# Recognition of a Roadblock/LAMTOR2 domain by a helical minibinder

A single phenylalanine is the only aromatic residue in the binding site of this bacterial Roadblock/LAMTOR2 domain-containing protein. It sits on a β-strand, near a helix that presents serines among hydrophobic side chains. The binder is an 84-residue helical miniprotein. All structures and binding outcomes here come from computation, not from laboratory measurement.

Target sequence: MYQILSELNKTSGITGSMLVGQDGIVIAADLHSGIQDDTVGALASSIISSVQKSLEMLKQTPLRQVTVEASQGKFFLTDVEVGVLVVTTEPSVNMGLVRLEIKNAAAKLKNR

Starting binder: SELERMIEAVRRFIEEFPRDKDRAMRRFAREAMRVIREGRDDSEAAARMHLLLAEAATAVFFGRLDKAREVLREMEELLERVRS

A model of the two together, with the target as the first chain:
């Protein structure tokens, strides 16, 4: 799993990646955030859970992916069955490239 | 209220993050998950507040406290509309 994350991080504009289990526990991480991996994982889980709660209230399901964009960077949160694939990026990133590489990484994670 | 708890969680996150990033994130995540788990407000306002919570948390993580404060103001305005 770490090798999949390491390869994903070679994509231009990706600054880190992490796989978080459904219980919020970090399965694997390749982050350079300066913050503890389990702490970042808990934050990412809270973000995707909050969005999912909102969509359930509006009866707009199912949730497969969340992209949260800020001026200093982006979170891409993808449901990959074994958990959530968290990808952090620079603010000026090729969205199509990132989404393609996430799809490829997600496919590799399913084969495990 | 549930809406007020979400606003307070963001306010504290913004205040604490510069002093101790790790502790601020842990406390925010714990409170956010508690609100999500215990939440019973299924109004449109609550749904919008959950999205604003996620946006503010993201802005704080990336160090944009000015953007996070802007989102907090939007949350406070939403609460005021619900009460009017």
């Amino acid at each position: 799993m770490y090798q999949i994350l390491s390869e994903l991080n070679k994509t231009s504009g990706i600054t880190g990646s992490m796989l978080v289990g459904q219980d919020g526990i970090v399965i694997a991480a390749d982050l350079h955030s300066g913050i503890q991996d389990d702490t970042v994982g808990a934050l990412a889980s809270s973000i995707i859970s909050s969005v999912q709660k909102s969509l359930e209230m509006l009866k707009q399901t199912p949730l497969r992916q969340v992209t949260v964009e800020a001026s200093q960077g982006k979170f891409f949160l993808t449901d990959v069955e074994v958990g959530v694939l968290v990808v952090t990026t620079e603010p000026s990133v090729n969205m199509g490239l990132v989404r393609l590489e996430i799809k490829n990484a997600a496919a590799k994670l399913k084969n495990r | 209220s549930e809406l007020e708890r979400m606003i307070e969680a963001v306010r504290r996150f913004i205040e604490e993050f510069p002093r101790d990033k790790d502790r601020a994130m842990r406390r925010f995540a714990r409170e956010a998950m508690r609100v999500i788990r215990e939440g019973r407000d299924d109004s449109e306002a609550a749904a919008r507040m959950h999205l604003l919570l996620a946006e503010a948390a993201t802005a704080v993580f990336f160090g944009r406290l000015d953007k996070a404060r802007e989102v907090l103001r939007e949350m406070e305005e939403l609460l005021e509309r619900v009460r009017s």

Initially, the binder's second and third helices lie against the target helix spanning Thr39 to Leu58, and the third also reaches the target's strands around Phe75. Each round is compared with the best design so far.

## Round 1: Met33Ser

Should Met33Ser be made, recognition of the target is predicted to deteriorate. Met33, in the binder's second helix, lies across target Ser46 and Ser49, whereas serine only grazes Ser46. Even this polar surface appears to benefit from a long side chain covering it. Met33 stays.

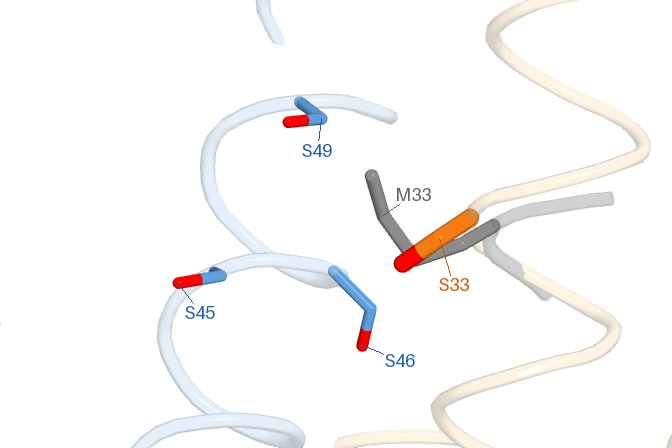
Met33Ser beside target Ser45, Ser46 and Ser49, with the old side chain gray, the new one orange and target residues blue. Each close-up shows one of several predicted models, with close polar atoms joined by dashes; the text follows the consensus of the predictions, so the two can differ.

## Round 2: Ala29Gly, Met33Asn, Ile36Arg and Phe61His

If Ala29Gly, Met33Asn, Ile36Arg and Phe61His were made together, binding would probably be severely compromised. The original second-helix residues cover target Ala42, Ser46, Ser49 and Ser50, while third-helix Phe61 meets target Ile35, Val40, Leu43 and Phe75. The variant cannot be placed reliably on the target. Lost nonpolar surface is a plausible cause, but no single change can be blamed, and all are discarded.

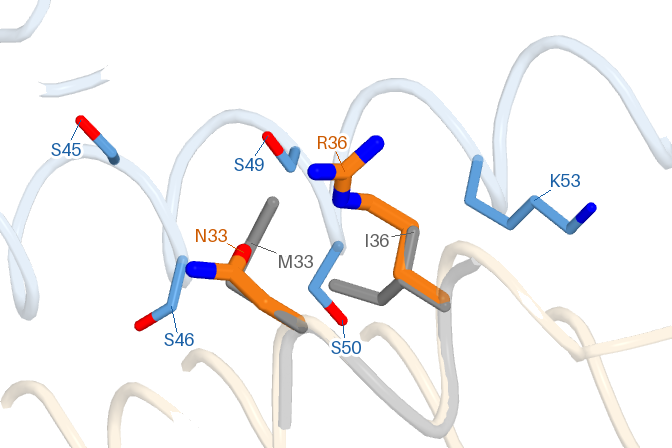
Ile36Arg and Met33Asn near target Ser46, Ser49 and Ser50, with the variant laid onto the earlier design's pose.

## Round 3: Ala47Thr

The predicted outcome of Ala47Thr is a loss of binding. Either residue at this third-helix position contacts target Ser54, Met57 and Leu58 and hydrogen-bonds through its backbone to Ser54. Neighboring binder Ala46, however, loses target Met57, suggesting that the branched threonine disturbs a close fit. Alanine is retained.

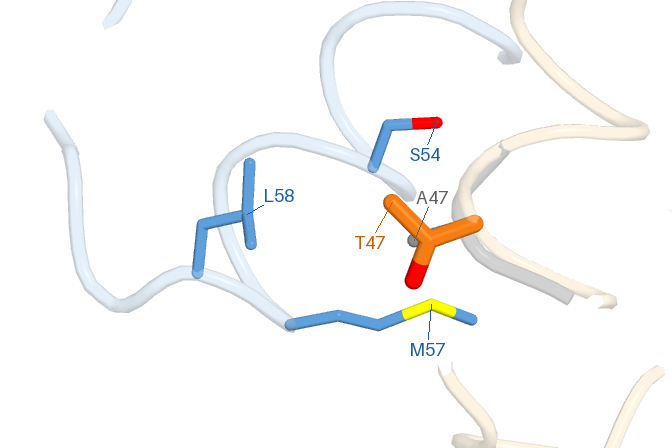
Ala47Thr with target Ser54, Met57 and Leu58.

## Round 4: Leu51Gln

With Leu51Gln, predicted binding holds steady. Leucine, in the third helix, rests against target Val51 and Ser54. Glutamine instead hydrogen-bonds to Ser54, and binder Phe61 picks up target Thr88. The polar bond may offset the lost nonpolar contact, but without a gain Leu51 stays.

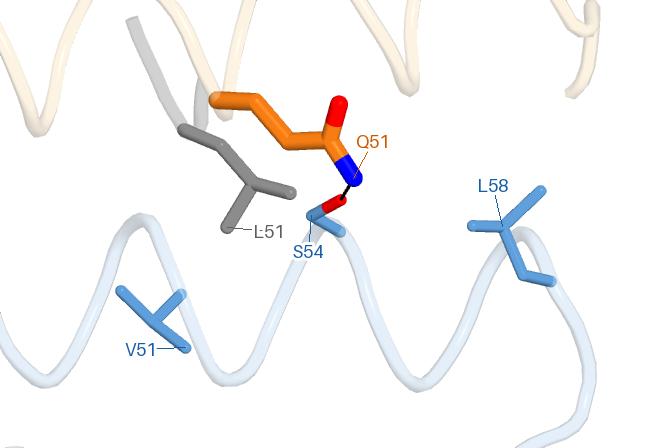
Leu51Gln with target Val51, Ser54 and Leu58.

## Round 5: Ala54Leu

Ala54Leu sharply weakens predicted binding. The binder's third-helix alanine only brushes target Ile47 and Val51, and leucine leaves no dependable model of the complex. Light contact need not mean spare room: the larger side chain probably keeps the helices apart. The change is dropped.

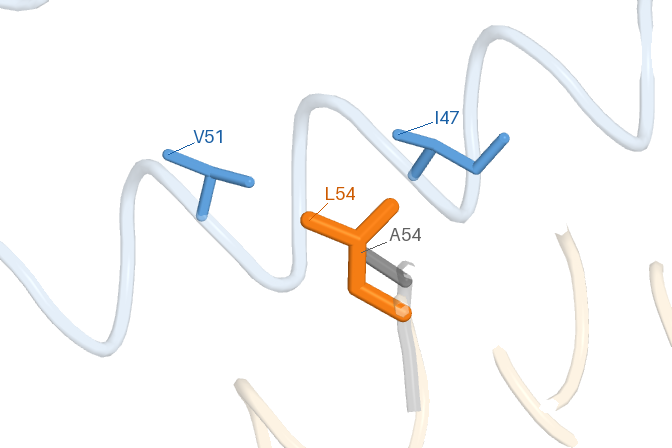
Ala54Leu facing target Ile47 and Val51.

## Round 6: Ala59Glu

Should Ala59Glu be made, recognition is expected to improve. Alanine at this third-helix position has no lasting target contact. Glutamate lies against target Ala70 and hydrogen-bonds to both the backbone and side chain of Ser71, while binder Arg64 also settles against that serine. A carboxylate suits the hydrogen-bond donors of such a loop. The variant becomes the best design so far.

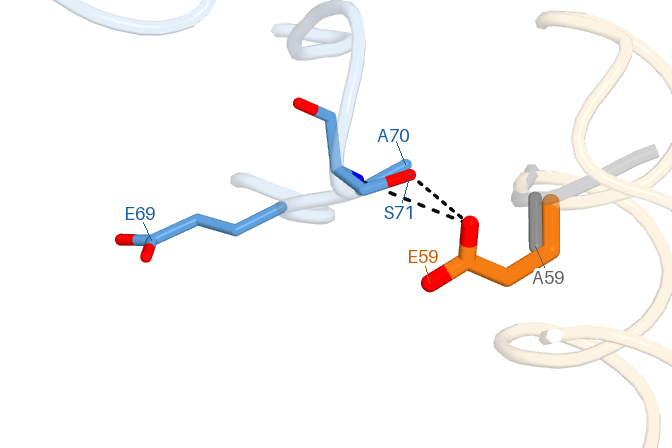
Ala59Glu with target Glu69, Ala70 and Ser71.

## Round 7: Asp41Trp

If Asp41Trp were made, binding would probably be badly compromised. Asp41, in the loop before the binder's third helix, skims target Met57. Tryptophan contacts both Lys53 and Met57, but binder His50 loses Met57, and contacts shift as far away as binder Asp22 and Thr58. The indole may unsettle the existing fit, though these mixed shifts do not explain so large a loss. Asp41 remains.

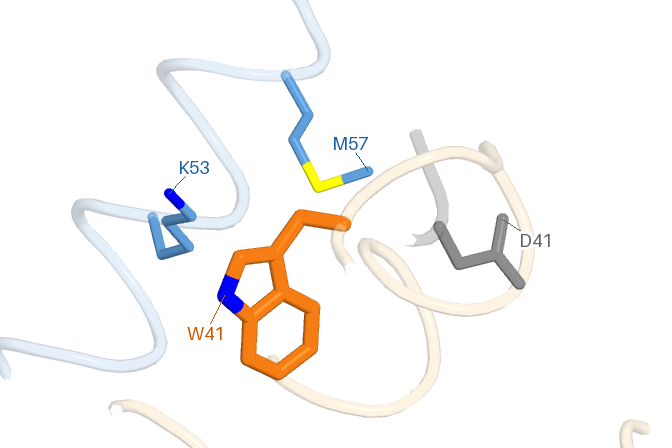
Asp41Trp beside target Lys53 and Met57.

## Round 8: Asp22Glu, Leu53Met, Glu55Asp and Arg64Asn

The computed outcome of Asp22Glu, Leu53Met, Glu55Asp and Arg64Asn together is improved binding. In the second helix, the longer Glu22 keeps the hydrogen bond to target Thr39, contacts Ile35 and Gln36, and bonds to the Gln36 backbone. Third-helix positions 53 and 55 remain marginal to target Ser50 and Val68, respectively.

Loop residue Asn64 preserves arginine's hydrogen bond to target Ser71 but gives up its packing against Ser71 and Gln72. Binder Phe62 gains target Thr88. No change can be credited alone, and all four are carried forward.

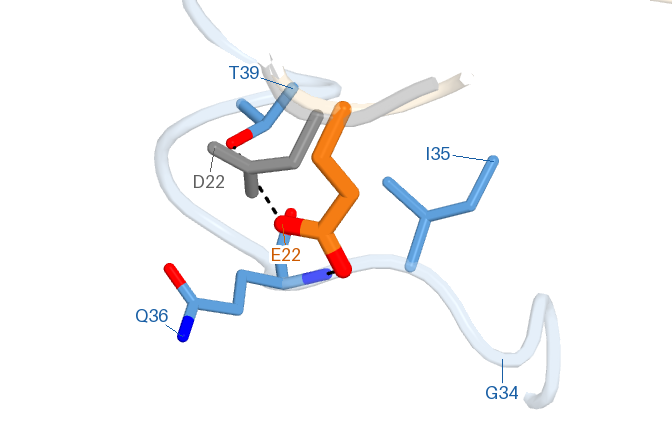
Asp22Glu with target Ile35, Gln36 and Thr39.

## Round 9: Ile36Leu, Asp41Ser, Glu59Val and Phe61Met

With Ile36Leu, Asp41Ser, Glu59Val and Phe61Met, predicted binding weakens greatly. Leu36 adds target Ser46 and a backbone hydrogen bond to Lys53, while Ser41 stays peripheral. Met61 keeps the ring's target partners, Val40, Leu43 and Phe75, and adds Ala44. Val59, however, cannot hydrogen-bond through its side chain and loses target Ala70 and Ser71; binder Phe13 also loses target Leu43. These losses may outweigh the gains, though their shares are unresolved. None of the changes is kept.

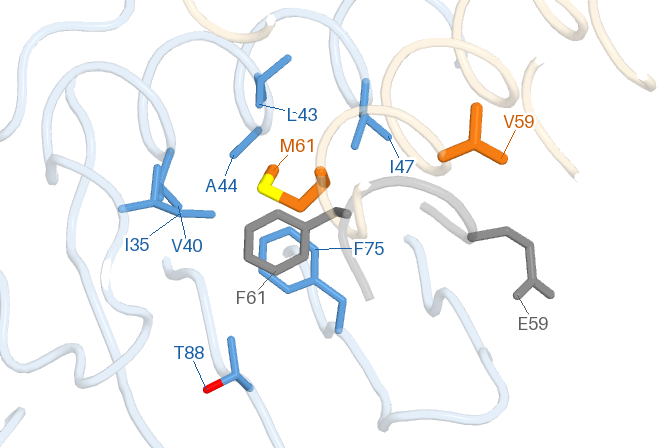
Phe61Met and Glu59Val, with target residues including Val40, Leu43, Ala44 and Phe75.

## Round 10: Phe28His, Phe62Tyr, Asn64Arg and Val82Ala

Together, Phe28His, Phe62Tyr, Asn64Arg and Val82Ala strongly weaken modelled binding. In the second helix, His28 largely surrenders phenylalanine's contact with target Leu43. In the third, Tyr62 trades target Thr88 for Ala70 and a hydrogen bond to the Lys74 backbone. Arg64 still bonds to target Ser71, and fourth-helix position 82 stays off the interface. Binder His50 also loses a hydrogen bond to target Ser50. Poorer nonpolar packing may contribute, but the cause is not isolated, and the set is rejected.

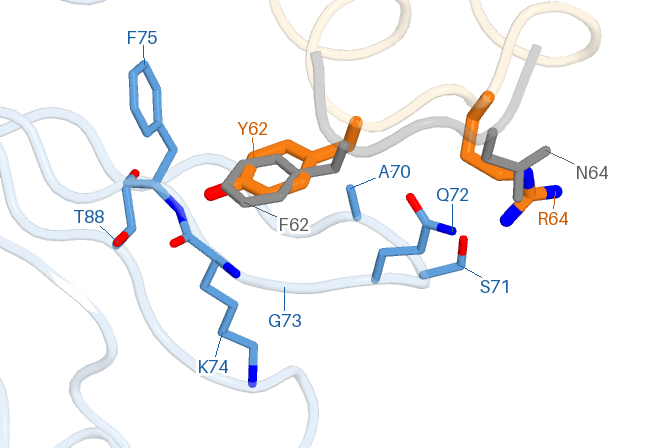
Phe62Tyr and Asn64Arg, with target residues including Ser71, Lys74, Phe75 and Thr88.

## Round 11: Glu2Tyr

Should Glu2Tyr be made, recognition is predicted to improve. Glutamate at the start of the binder's first helix hardly reaches target Met57, whereas tyrosine rests against it. Aromatic rings pair well with methionine, which plausibly explains the gain. Tyr2 joins the best design so far.

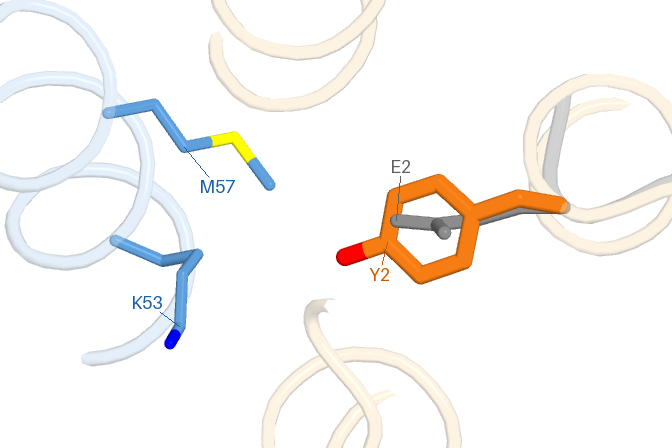
Glu2Tyr beside target Lys53 and Met57.

## Round 12: Glu59Asp

If Glu59Asp were made, binding would probably be greatly compromised. Aspartate keeps the charge but loses the hydrogen bonds to target Ser71, merely brushing Glu69 and Ala70. Binder Phe62 also loses target Thr88. Shorter by one methylene, the side chain apparently cannot reach the loop. Glu59 stays.

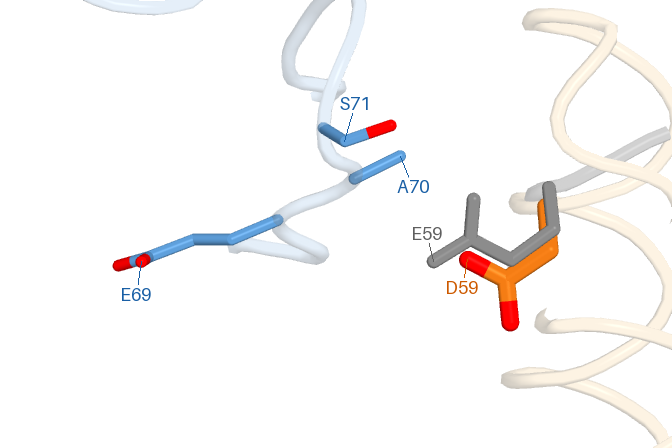
Glu59Asp with target Glu69, Ala70 and Ser71.

## Round 13: Asp41Tyr

The expected outcome of Asp41Tyr is essentially no change in binding. Like aspartate, tyrosine only skims target Met57, although binder Arg26 loses a hydrogen bond to target Thr39. This loop position thus seems to tolerate a ring that, unlike tryptophan's, stays at the margin. Asp41 is retained.

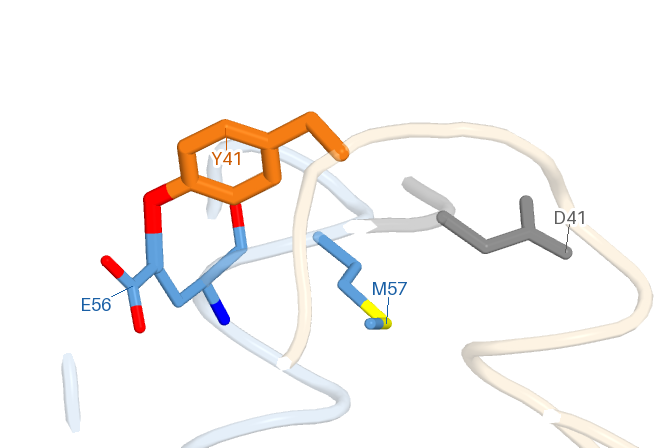
Asp41Tyr near target Glu56 and Met57, with the old binder laid onto the new pose.

## Round 14: Phe62Asn

With Phe62Asn, predicted binding falls steeply. The binder's phenylalanine spans target Gln72, Gly73, Lys74, Phe75 and Thr88, whereas asparagine meets only Ala70. Binder Glu59 also loses its hydrogen bonds to target Ser71. A small amide seemingly cannot replace the broad ring, so Phe62 stays.

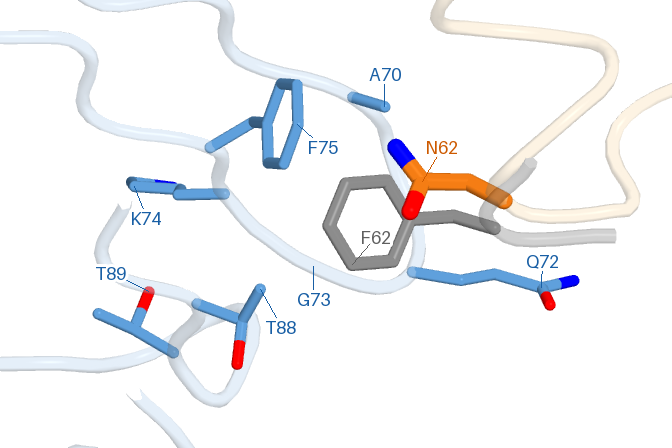
Phe62Asn, with target residues including Ala70, Gly73, Phe75 and Thr88.

## Round 15: Phe62Gln

Phe62Gln greatly weakens computed binding. Although longer than asparagine, glutamine also contacts only target Ala70. Binder Ala47 loses packing against target Ser54, and binder Thr58 loses target Phe75. Both amides point to a need for broad nonpolar surface here, and phenylalanine is kept.

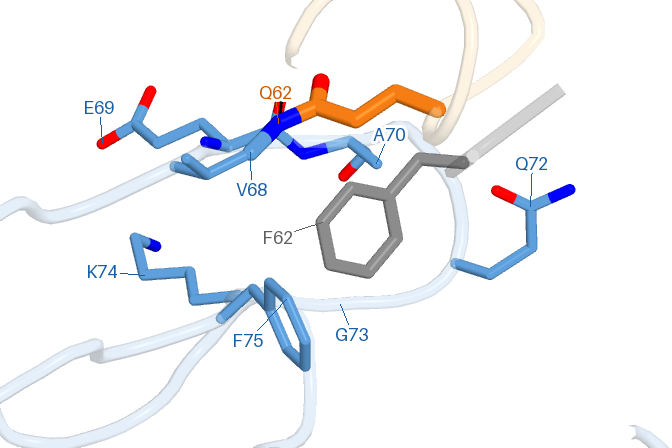
Phe62Gln, with target residues including Ala70, Gly73, Lys74 and Phe75.

## Round 16: Phe13Met, Glu22Asn, Leu51Ile and Glu59Lys

Should Phe13Met, Glu22Asn, Leu51Ile and Glu59Lys be made together, recognition is expected to deteriorate. First-helix Met13 loses target Leu43. Asn22 keeps the bond to the target's Gln36 backbone and exchanges Ile35 for Thr39, while Ile51 retains leucine's partners. Lys59, a donor replacing an acceptor, loses the bonds to target Ser71. New contacts elsewhere, including binder Arg26 with target Gln36, apparently do not compensate. The individual effects cannot be separated, and the set is discarded.

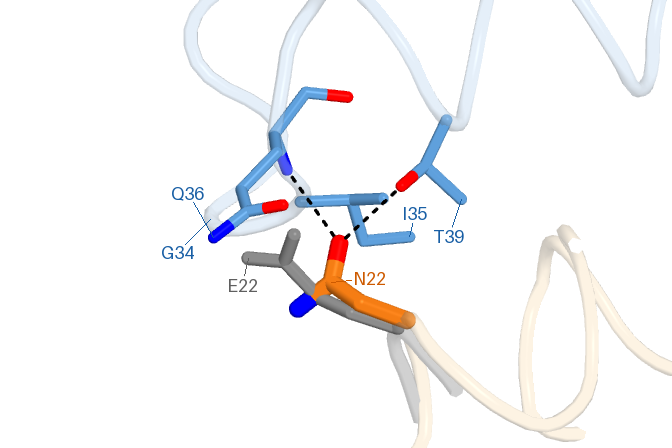
Glu22Asn with target Ile35, Gln36 and Thr39.

## What the target asks of a binder

The best design overall emerges from round 11 and carries Glu2Tyr, Asp22Glu, Leu53Met, Glu55Asp, Ala59Glu and Arg64Asn. Its interface is modelled with confidence, and its predicted binding far exceeds that of the starting design.

Final binder: SYLERMIEAVRRFIEEFPRDKERAMRRFAREAMRVIREGRDDSEAAARMHLLMADAATEVFFGNLDKAREVLREMEELLERVRS

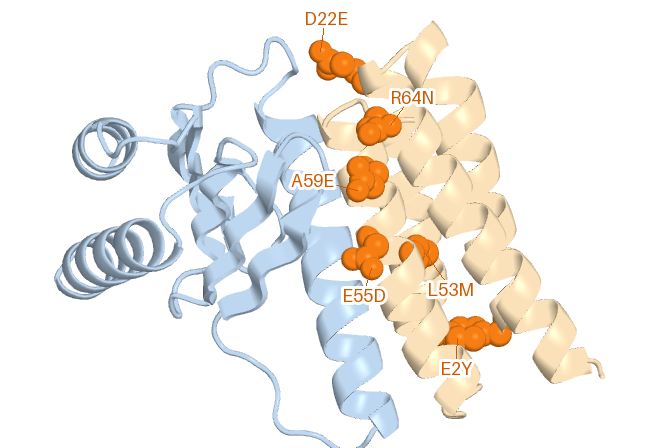
The final complex, with the target pale blue, the binder pale orange and side chains that differ from the start shown as orange spheres.

The predictions favor binder Phe62 against the target's strands around Phe75, Glu59 reaching target Ser71, Tyr2 against target Met57, and Met33 covering target Ser46 and Ser49. Binder Phe13, Phe28 and Phe61 gather around target Leu43, and Glu22 and Asn64 hydrogen-bond to target loops, though none of these is tested alone. Binder position 51 accepts leucine or glutamine.

Where the helices approach closely, at binder positions 47 and 54, the predictions favor alanine over the larger residues tried. They also argue against shortening binder Glu59 or Met33, replacing Phe62 with an amide, or placing tryptophan at position 41.